# Changing a minibinder against dethiobiotin synthetase

The target is dethiobiotin synthetase from Cyanophyceae.

Target sequence: MNYETARKLLIDQTITTEENPDALLTRMKQGKPPVPGQITSILLALKVVFEALKDAKTLDRELALALYQLSIKAQQLFAAGRKAGIDWPPLLKEDLLRISLASESIFSGIWQTLAPISLGKL

Starting binder sequence: SEALRRKLASLEEEYDALVSQFEELLRKAPNGVSKAARLYIFRRIFEVGYLIEKTEAEIAAEEAAQ

Modelled complex:
């Protein structure tokens, strides 16, 4: 997967139009779990973007907005769904934390995993 | 308790303000988004989000004990 493909994949996950019915944010707004393999594809794309941009000092605005939405808006949708009685898959919270860590890694230039339990203190 | 609900309301206000600030800074970056300038706000949003979840769990535990 090249950088341009990974970038497009990430941005597409945040577009909630009728043209993207399986976008992560669309599915979560509807209380639906991610499609099989969807989280894995997002995490792979985040790694590709990290490697391409780890030494860059800036991100393009469209990509930065997508990273914000995948990390922050997705967690807001998860929390809202839980309050509304949605029975999310058992690992979805952990997967969203992985997406948030990967997104932070793109901003910091240092690749982080769930190995540090330090996300609990955030 | 009333104290926990006041704390939750304060955290939710801070969360909303941070998210609004982050989103506005992203929209006002026509030549690219500085990674360093956004990292602090990004991390603060997650920290406050965690505190909200913790406070909500404390309130839920109080209500279940009644």
């Amino acid at each position: 997967m090249n950088y341009e493909t990974a970038r497009k994949l990430l941005i597409d996950q945040t577009i909630t139009t009728e043209e993207n019915p399986d976008a992560l944010l669309t599915r979560m707004k509807q209380g639906k779990p991610p499609v099989p393999g969807q989280i894995t594809s997002i995490l792979l794309a985040l790694k590709v973007v990290f490697e391409a941009l780890k030494d860059a000092k800036t991100l393009d605005r469209e990509l930065a907005l997508a990273l914000y939405q995948l990390s922050i808006k997705a967690q807001q949708l998860f929390a809202a769904g839980r309050k509304a009685g949605i029975d999310w898959p058992p690992l979805l919270k952990e997967d969203l934390l992985r997406i948030s860590l990967a997104s932070e890694s793109i901003f910091s230039g240092i690749w982080q995993t769930l190995a540090p339990i330090s996300l609990g203190k955030l | 308790s009333e104290a926990l609900r006041r704390k939750l309301a304060s955290l939710e206000e801070e969360y909303d303000a941070l998210v609004s600030q982050f989103e506005e800074l992203l929209r006002k970056a026509p030549n690219g988004v500085s990674k360093a300038a956004r990292l602090y706000i990004f991390r603060r949003i997650f920290e406050v989000g965690y505190l909200i979840e913790k406070t909500e769990a404390e309130i839920a535990a109080e209500e279940a004990a009644q």

Every structure here, and every verdict on whether a change helps, harms or preserves binding, comes from computation rather than measurement.

1. What does Phe22Val+Glu47Asp do to the starting binder? Prediction: binding is reduced, and the start remains the running best. Phe22, in the binder's first helix, lies against target Tyr68 and Ile72, while Glu47, in the second, only grazes target Leu122. The variant cannot be placed reliably on the target. Losing the aromatic ring is the likelier cause, but the two changes are not separated.

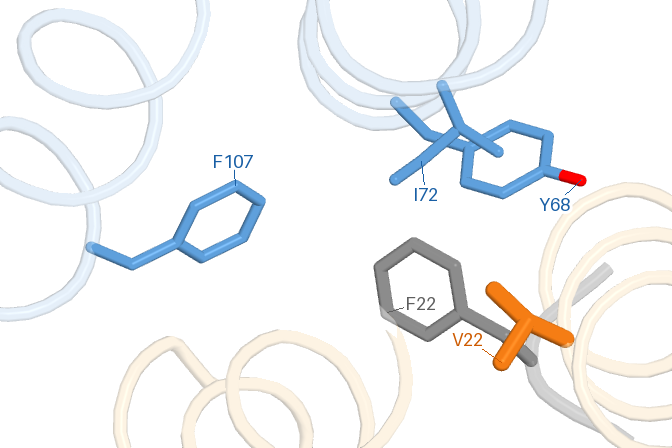
Phe22Val near target Tyr68, Ile72 and Phe107, with the old side chain gray, the new one orange and target residues blue. Here and below, any dashes link polar atoms that lie close in one sampled model; the text goes by what most predictions agree on, which may be fewer bonds.

2. How does Phe46Leu, in the second helix, fare? Prediction: binding is improved, and this variant becomes the running best. Phenylalanine contacts target Ser71 and Ser100, whereas leucine keeps only Ser100. Elsewhere, binder Lys35 gains contact with target Ala56, and binder Phe22 loses target Ile72. A smaller hydrophobic side chain may fit more easily here, though the contacts do not clearly explain the gain.

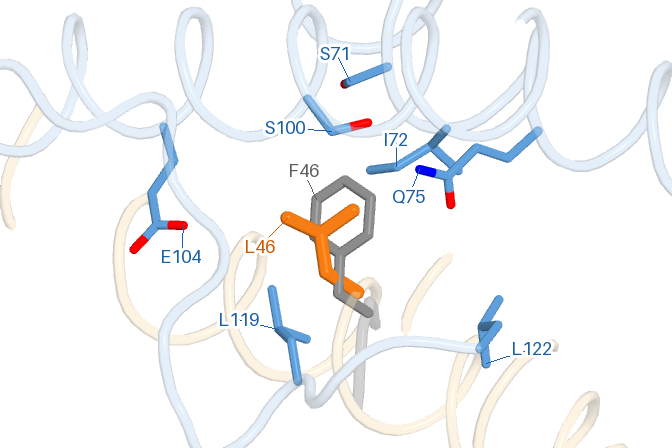
Phe46Leu among target Ser71, Ile72, Ser100 and Glu104.

3. What follows from Lys35Gln, early in the second helix? Prediction: the change is highly damaging to binding. Lysine hydrogen-bonds to the backbone of target Leu53, Lys54, Ala56 and Ile106. Of these bonds, glutamine retains only the one to Ala56, and the main-chain bond to target Lys57 also disappears. The site appears to be a cluster of carbonyl oxygens, which suits a positive ammonium group better than a shorter, neutral amide.

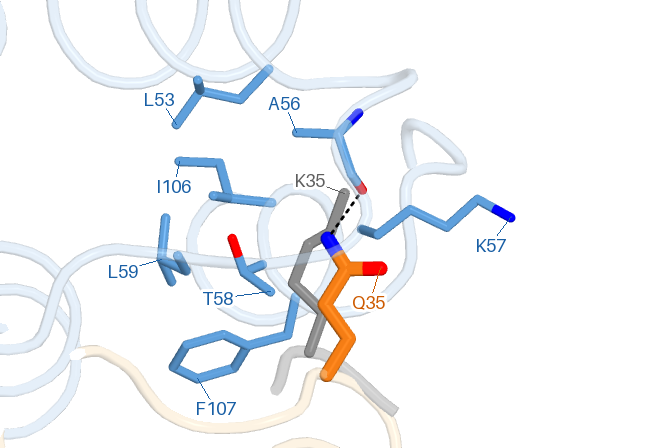
Lys35Gln with target Leu53, Ala56, Lys57, Ile106 and Phe107.

4. What is the effect of Phe42Thr, midway along the second helix? Prediction: binding is greatly weakened. The ring spans two target helices, touching Ser71 and Ile72 on one and Ser103, Glu104 and Phe107 on the other. With threonine, no dependable model of the complex emerges. A small, partly polar side chain probably cannot bridge that space.

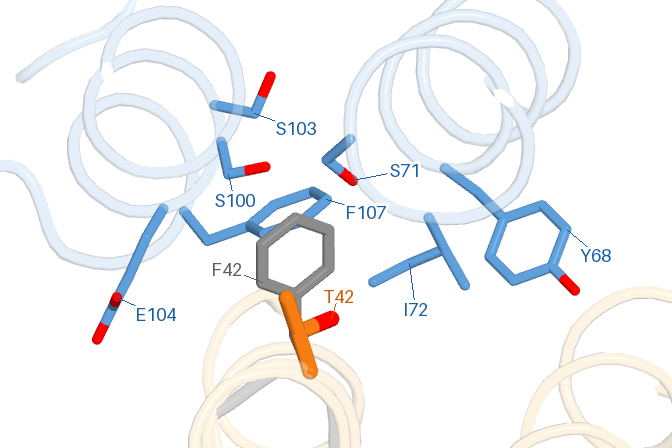
Phe42Thr amid target Ser71, Ile72, Ser103, Glu104 and Phe107.

5. How does the first helix respond to Leu26Met? Prediction: binding is essentially unchanged, so the running best keeps leucine. Both side chains rest on target Ala64 and Leu65. Methionine adds contact and a backbone hydrogen bond with target Arg61, without evident benefit. Either hydrophobic residue seems able to cover this patch.

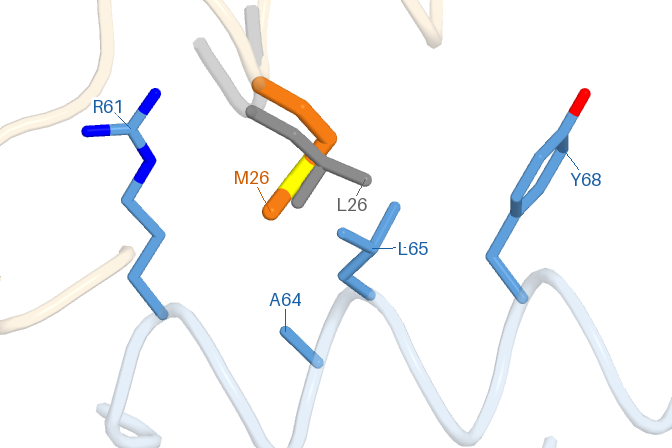
Leu26Met beside target Arg61, Ala64, Leu65 and Tyr68.

6. What happens with Leu46Ile? Prediction: the effect on binding is negative, and leucine stays. Leucine sits against target Ser100, which isoleucine hardly reaches. The two are equal in size, but isoleucine branches closer to the backbone, suggesting that shape matters here as well as hydrophobicity.

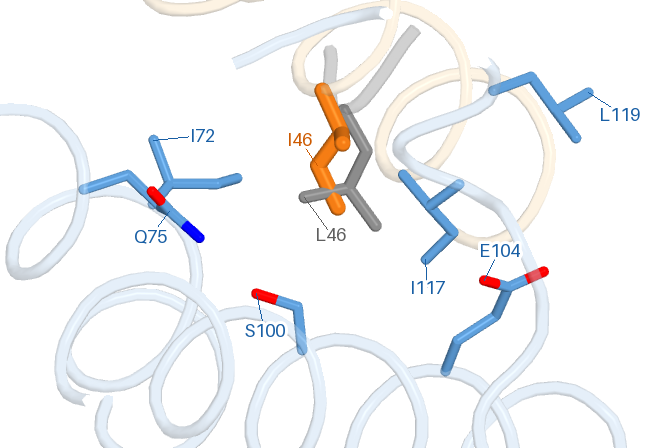
Leu46Ile near target Ile72, Gln75, Ser100 and Glu104.

7. What does Val33Asn do in the binder's short strand? Prediction: it diminishes binding. Valine pairs its main chain with that of target Leu59 and contacts target Arg61 and Ala64. Asparagine loses the pairing and merely brushes target Thr58 and Leu59. Beta-branched residues such as valine favor strands, so asparagine may hold this segment less well in the shape needed for pairing.

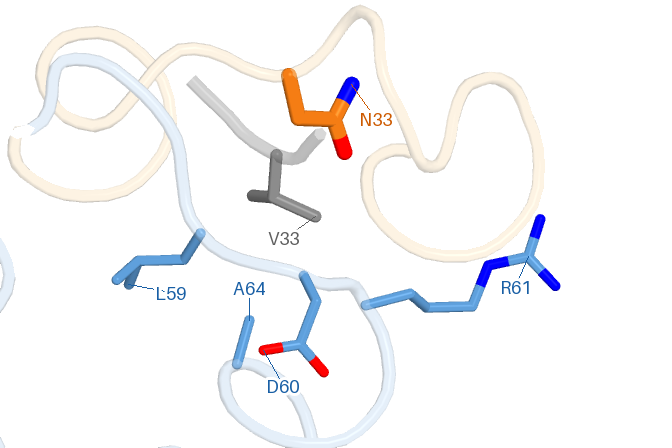
Val33Asn alongside target Leu59, Asp60, Arg61 and Ala64.

8. How does Glu47Leu compare with the running best? Prediction: the change is tolerated, with about the same binding, and is not carried forward. Glutamate only skims target Leu119. Leucine settles against target Leu122, while binder Lys35 loses some contact with target Ala56. The new contact is at the very end of the target chain, which may be too mobile to offer much.

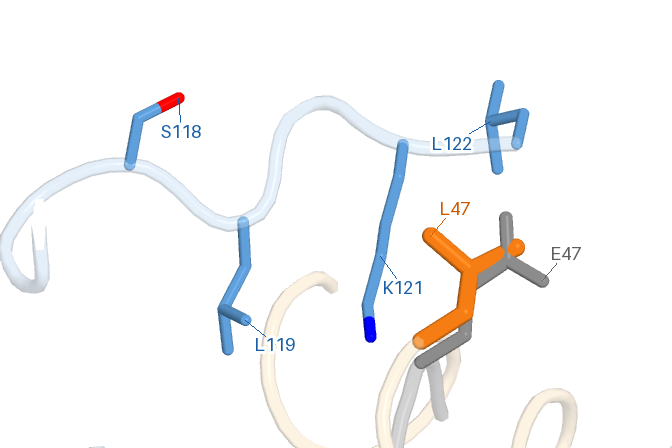
Glu47Leu near target Ser118, Leu119, Lys121 and Leu122.

9. What comes of Gly32Ser in the strand? Prediction: binding is strengthened, and Ser32 joins Leu46 in the running best. Glycine has only faint contact with target Thr58 and Leu59, whereas serine hydrogen-bonds to Thr58. Binder Asn31 also gains a main-chain bond to target Arg61, and binder Leu46 reaches target Ile72. Binder Val33 trades target Ala64 for closer contact with Leu59, while binder Lys35 loses some packing. Serine plausibly helps both through its own bond and by steadying a flexible segment.

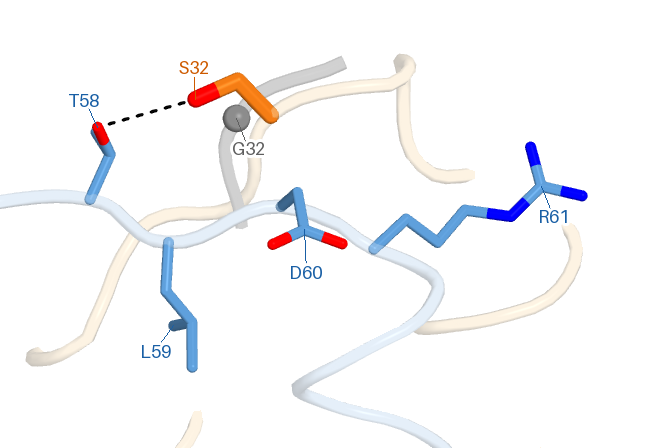
Gly32Ser beside target Thr58, Leu59, Asp60 and Arg61.

10. What does Glu53Gln do farther along the second helix? Prediction: binding is reduced. The salt bridge to target Lys93 becomes a hydrogen bond, and the bridge between binder Glu56 and target Lys83 is lost, alongside some shifts in hydrophobic contacts. Since glutamine is nearly the same shape as glutamate, the negative charge is probably what counts.

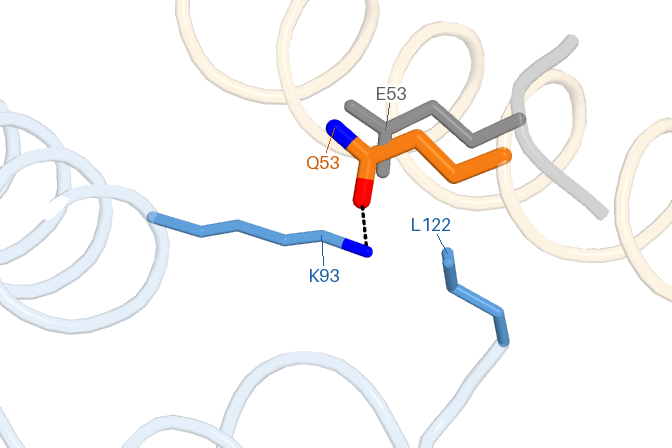
Glu53Gln with target Lys93 and Leu122.

11. How does Ile45Trp, in the same helix, fare? Prediction: the effect on binding is strongly negative. Isoleucine contacts target Ile72, and tryptophan extends to target Ser71 and Gln75 as well. However, binder Leu46 leaves target Ile72 and Ser100 for Glu104, and binder Tyr15 loses its hydrogen bond to target Gln76. The bulky ring seems to win its own contacts by disturbing the surrounding fit.

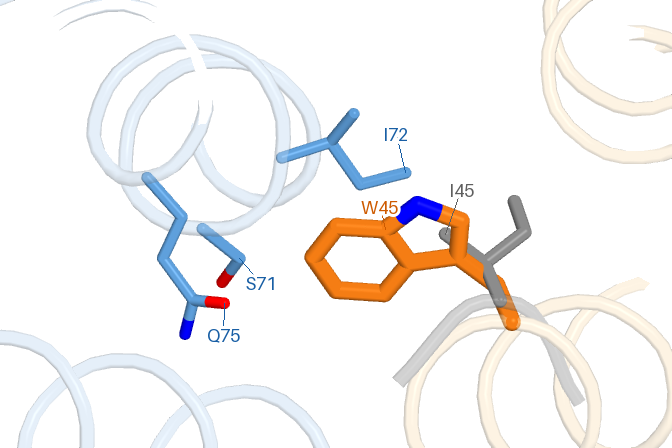
Ile45Trp against target Ser71, Ile72 and Gln75.

12. What is the effect of Glu47Ile? Prediction: binding stays about level, and glutamate is retained. Glutamate lies at the fringe of target Ser118 and Leu119, and isoleucine makes no lasting contact with the target. Together with Glu47Leu, this suggests that position 47 contributes little to the interface.

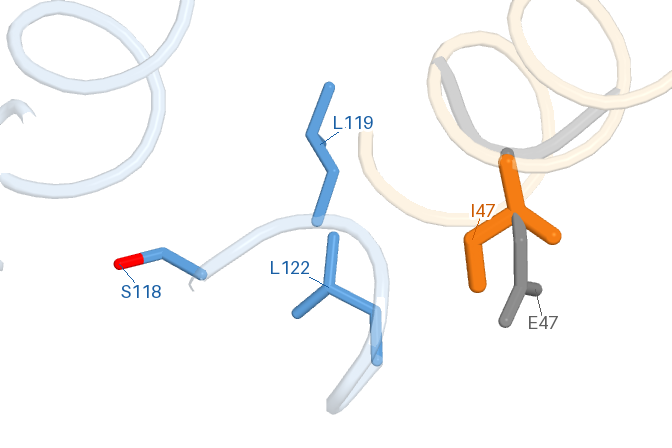
Glu47Ile near target Ser118, Leu119 and Leu122.

13. What happens with Phe22Leu? Prediction: binding is sharply diminished. Leucine still touches target Tyr68, and binder Leu26 now does too. Yet the hydrogen bonds from binder Tyr15 to target Gln76 and from binder Ala29 to target Arg61 vanish, as does the contact of binder Leu46 with target Ile72. The flat phenyl ring may set how the whole helix lies, in a way leucine cannot reproduce.

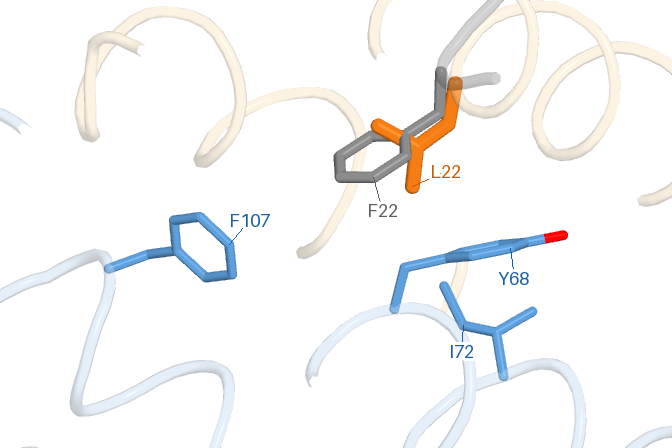
Phe22Leu with target Tyr68, Ile72 and Phe107.

14. What does Tyr50Arg+Glu53Arg do in the second helix? Prediction: the pair weakens binding. Tyr50 leans on target Leu119 and Leu122, whereas Arg50 finds no stable partner. Arg53 puts a positive charge beside target Lys93, where there was a salt bridge. The links from binder Tyr15 and Glu56 to target Gln76 and Lys83, respectively, also go. Repulsion would fit the result for Glu53Gln, but either change could contribute.

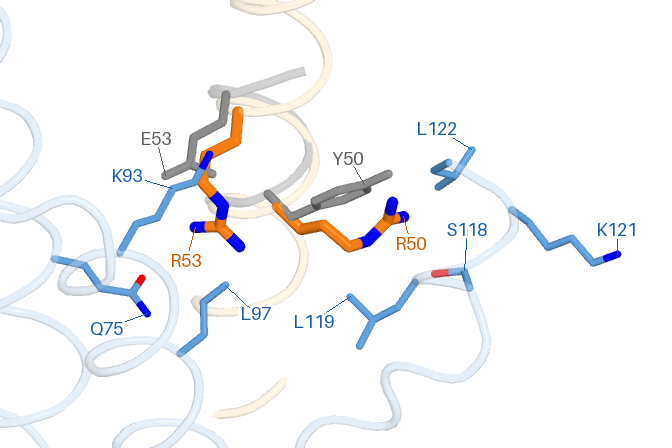
Tyr50Arg+Glu53Arg near target Lys93, Leu97, Leu119 and Leu122.

15. How does Phe42Ser compare with the running best? Prediction: binding is greatly reduced. Phenylalanine nestles against target Ser71, Ser103, Glu104 and Phe107, while the serine variant has no trustworthy bound arrangement. As with threonine, a small hydroxyl side chain presumably leaves the ring's space unfilled.

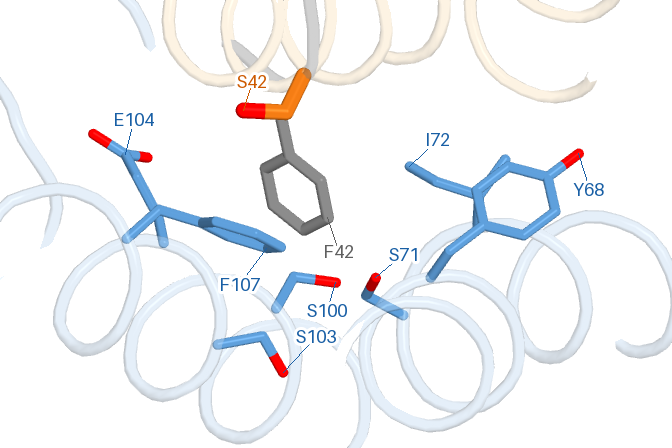
Phe42Ser, overlaid on the earlier design's pose, with target Ser71, Ser103, Glu104 and Phe107.

16. What follows from Phe22Tyr? Prediction: the change is severely damaging to binding. Phenylalanine rests on target Tyr68, but the tyrosine variant's placement is too uncertain for its contacts to be read. The added hydroxyl may crowd the site or be buried without a partner. An aromatic ring alone is apparently not enough.

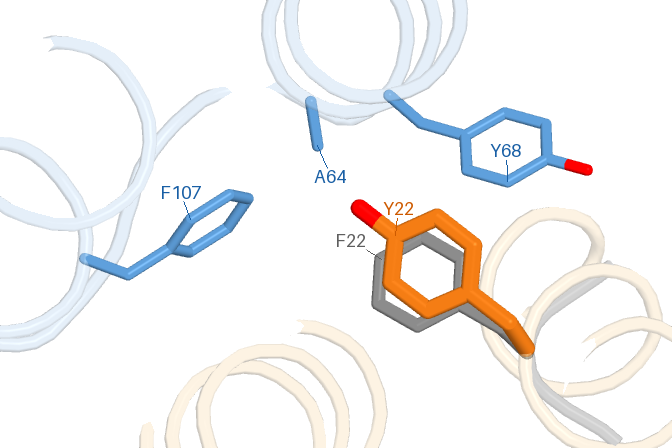
Phe22Tyr, overlaid on the earlier design's pose, with target Ala64, Tyr68 and Phe107.

17. What is the effect of Val33Ile+Arg38Val, in the strand and second helix? Prediction: the pair boosts binding greatly and becomes the running best. Ile33 keeps the pairing and packing with target Leu59 but loses target Arg61, while Val38 contacts target Phe107 as arginine did. Binder Leu26, Ala29 and Phe42 gain contacts with target Tyr68, Arg61 and Ile72, respectively. Isoleucine preserves beta branching, and a compact nonpolar residue may suit Phe107 better than a long charged one, allowing a closer fit. Neither change is tested alone, so the credit cannot be divided.

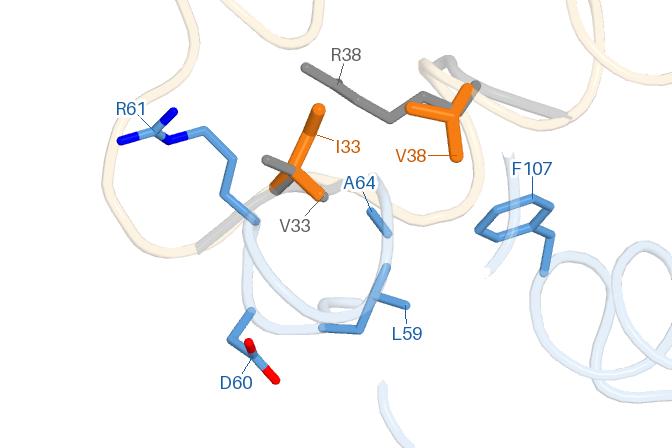
Val33Ile+Arg38Val with target Leu59, Arg61, Ala64 and Phe107.

The best design overall carries Gly32Ser+Val33Ile+Arg38Val+Phe46Leu. Its interface is modelled with confidence, and its predicted binding is much improved over the start.

Final binder sequence: SEALRRKLASLEEEYDALVSQFEELLRKAPNSISKAAVLYIFRRILEVGYLIEKTEAEIAAEEAAQ

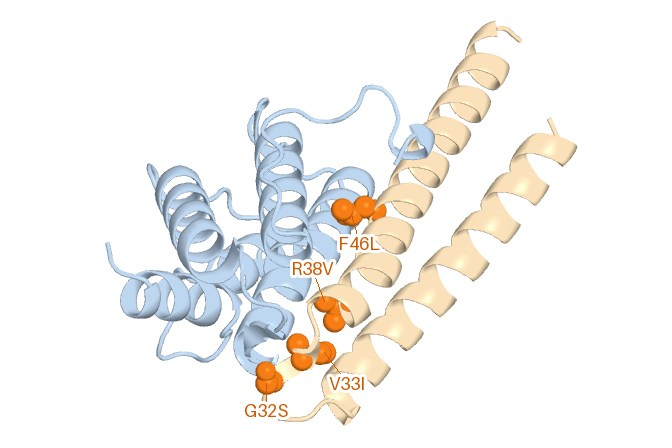
The whole final complex, with the target pale blue, the binder pale orange and side chains that differ from the start as orange spheres.

The predictions favor a binder anchored by Phe22 against target Tyr68, Phe42 between target Ile72 and Phe107, and Lys35 bonded to the target backbone at Leu53, Ala56 and Ile106. They also favor a short binder strand, with serine at 32 bonding to target Thr58 and a beta-branched hydrophobic residue at 33 pairing with target Leu59. The best combination tried has Ile33 together with Val38, which rests on target Phe107. Farther along, the preferred residues are isoleucine at 45 against target Ile72, leucine at 46 against target Ser100, and negatively charged glutamate at 53 opposite target Lys93.

Binder position 26 accepts methionine, and 47 accepts leucine or isoleucine, without predicted gain. The predictions argue against small polar residues at 42, even close relatives of phenylalanine at 22, neutralizing 35 or 53, asparagine at 33, isoleucine at 46, and bulky rings at 45 or 46.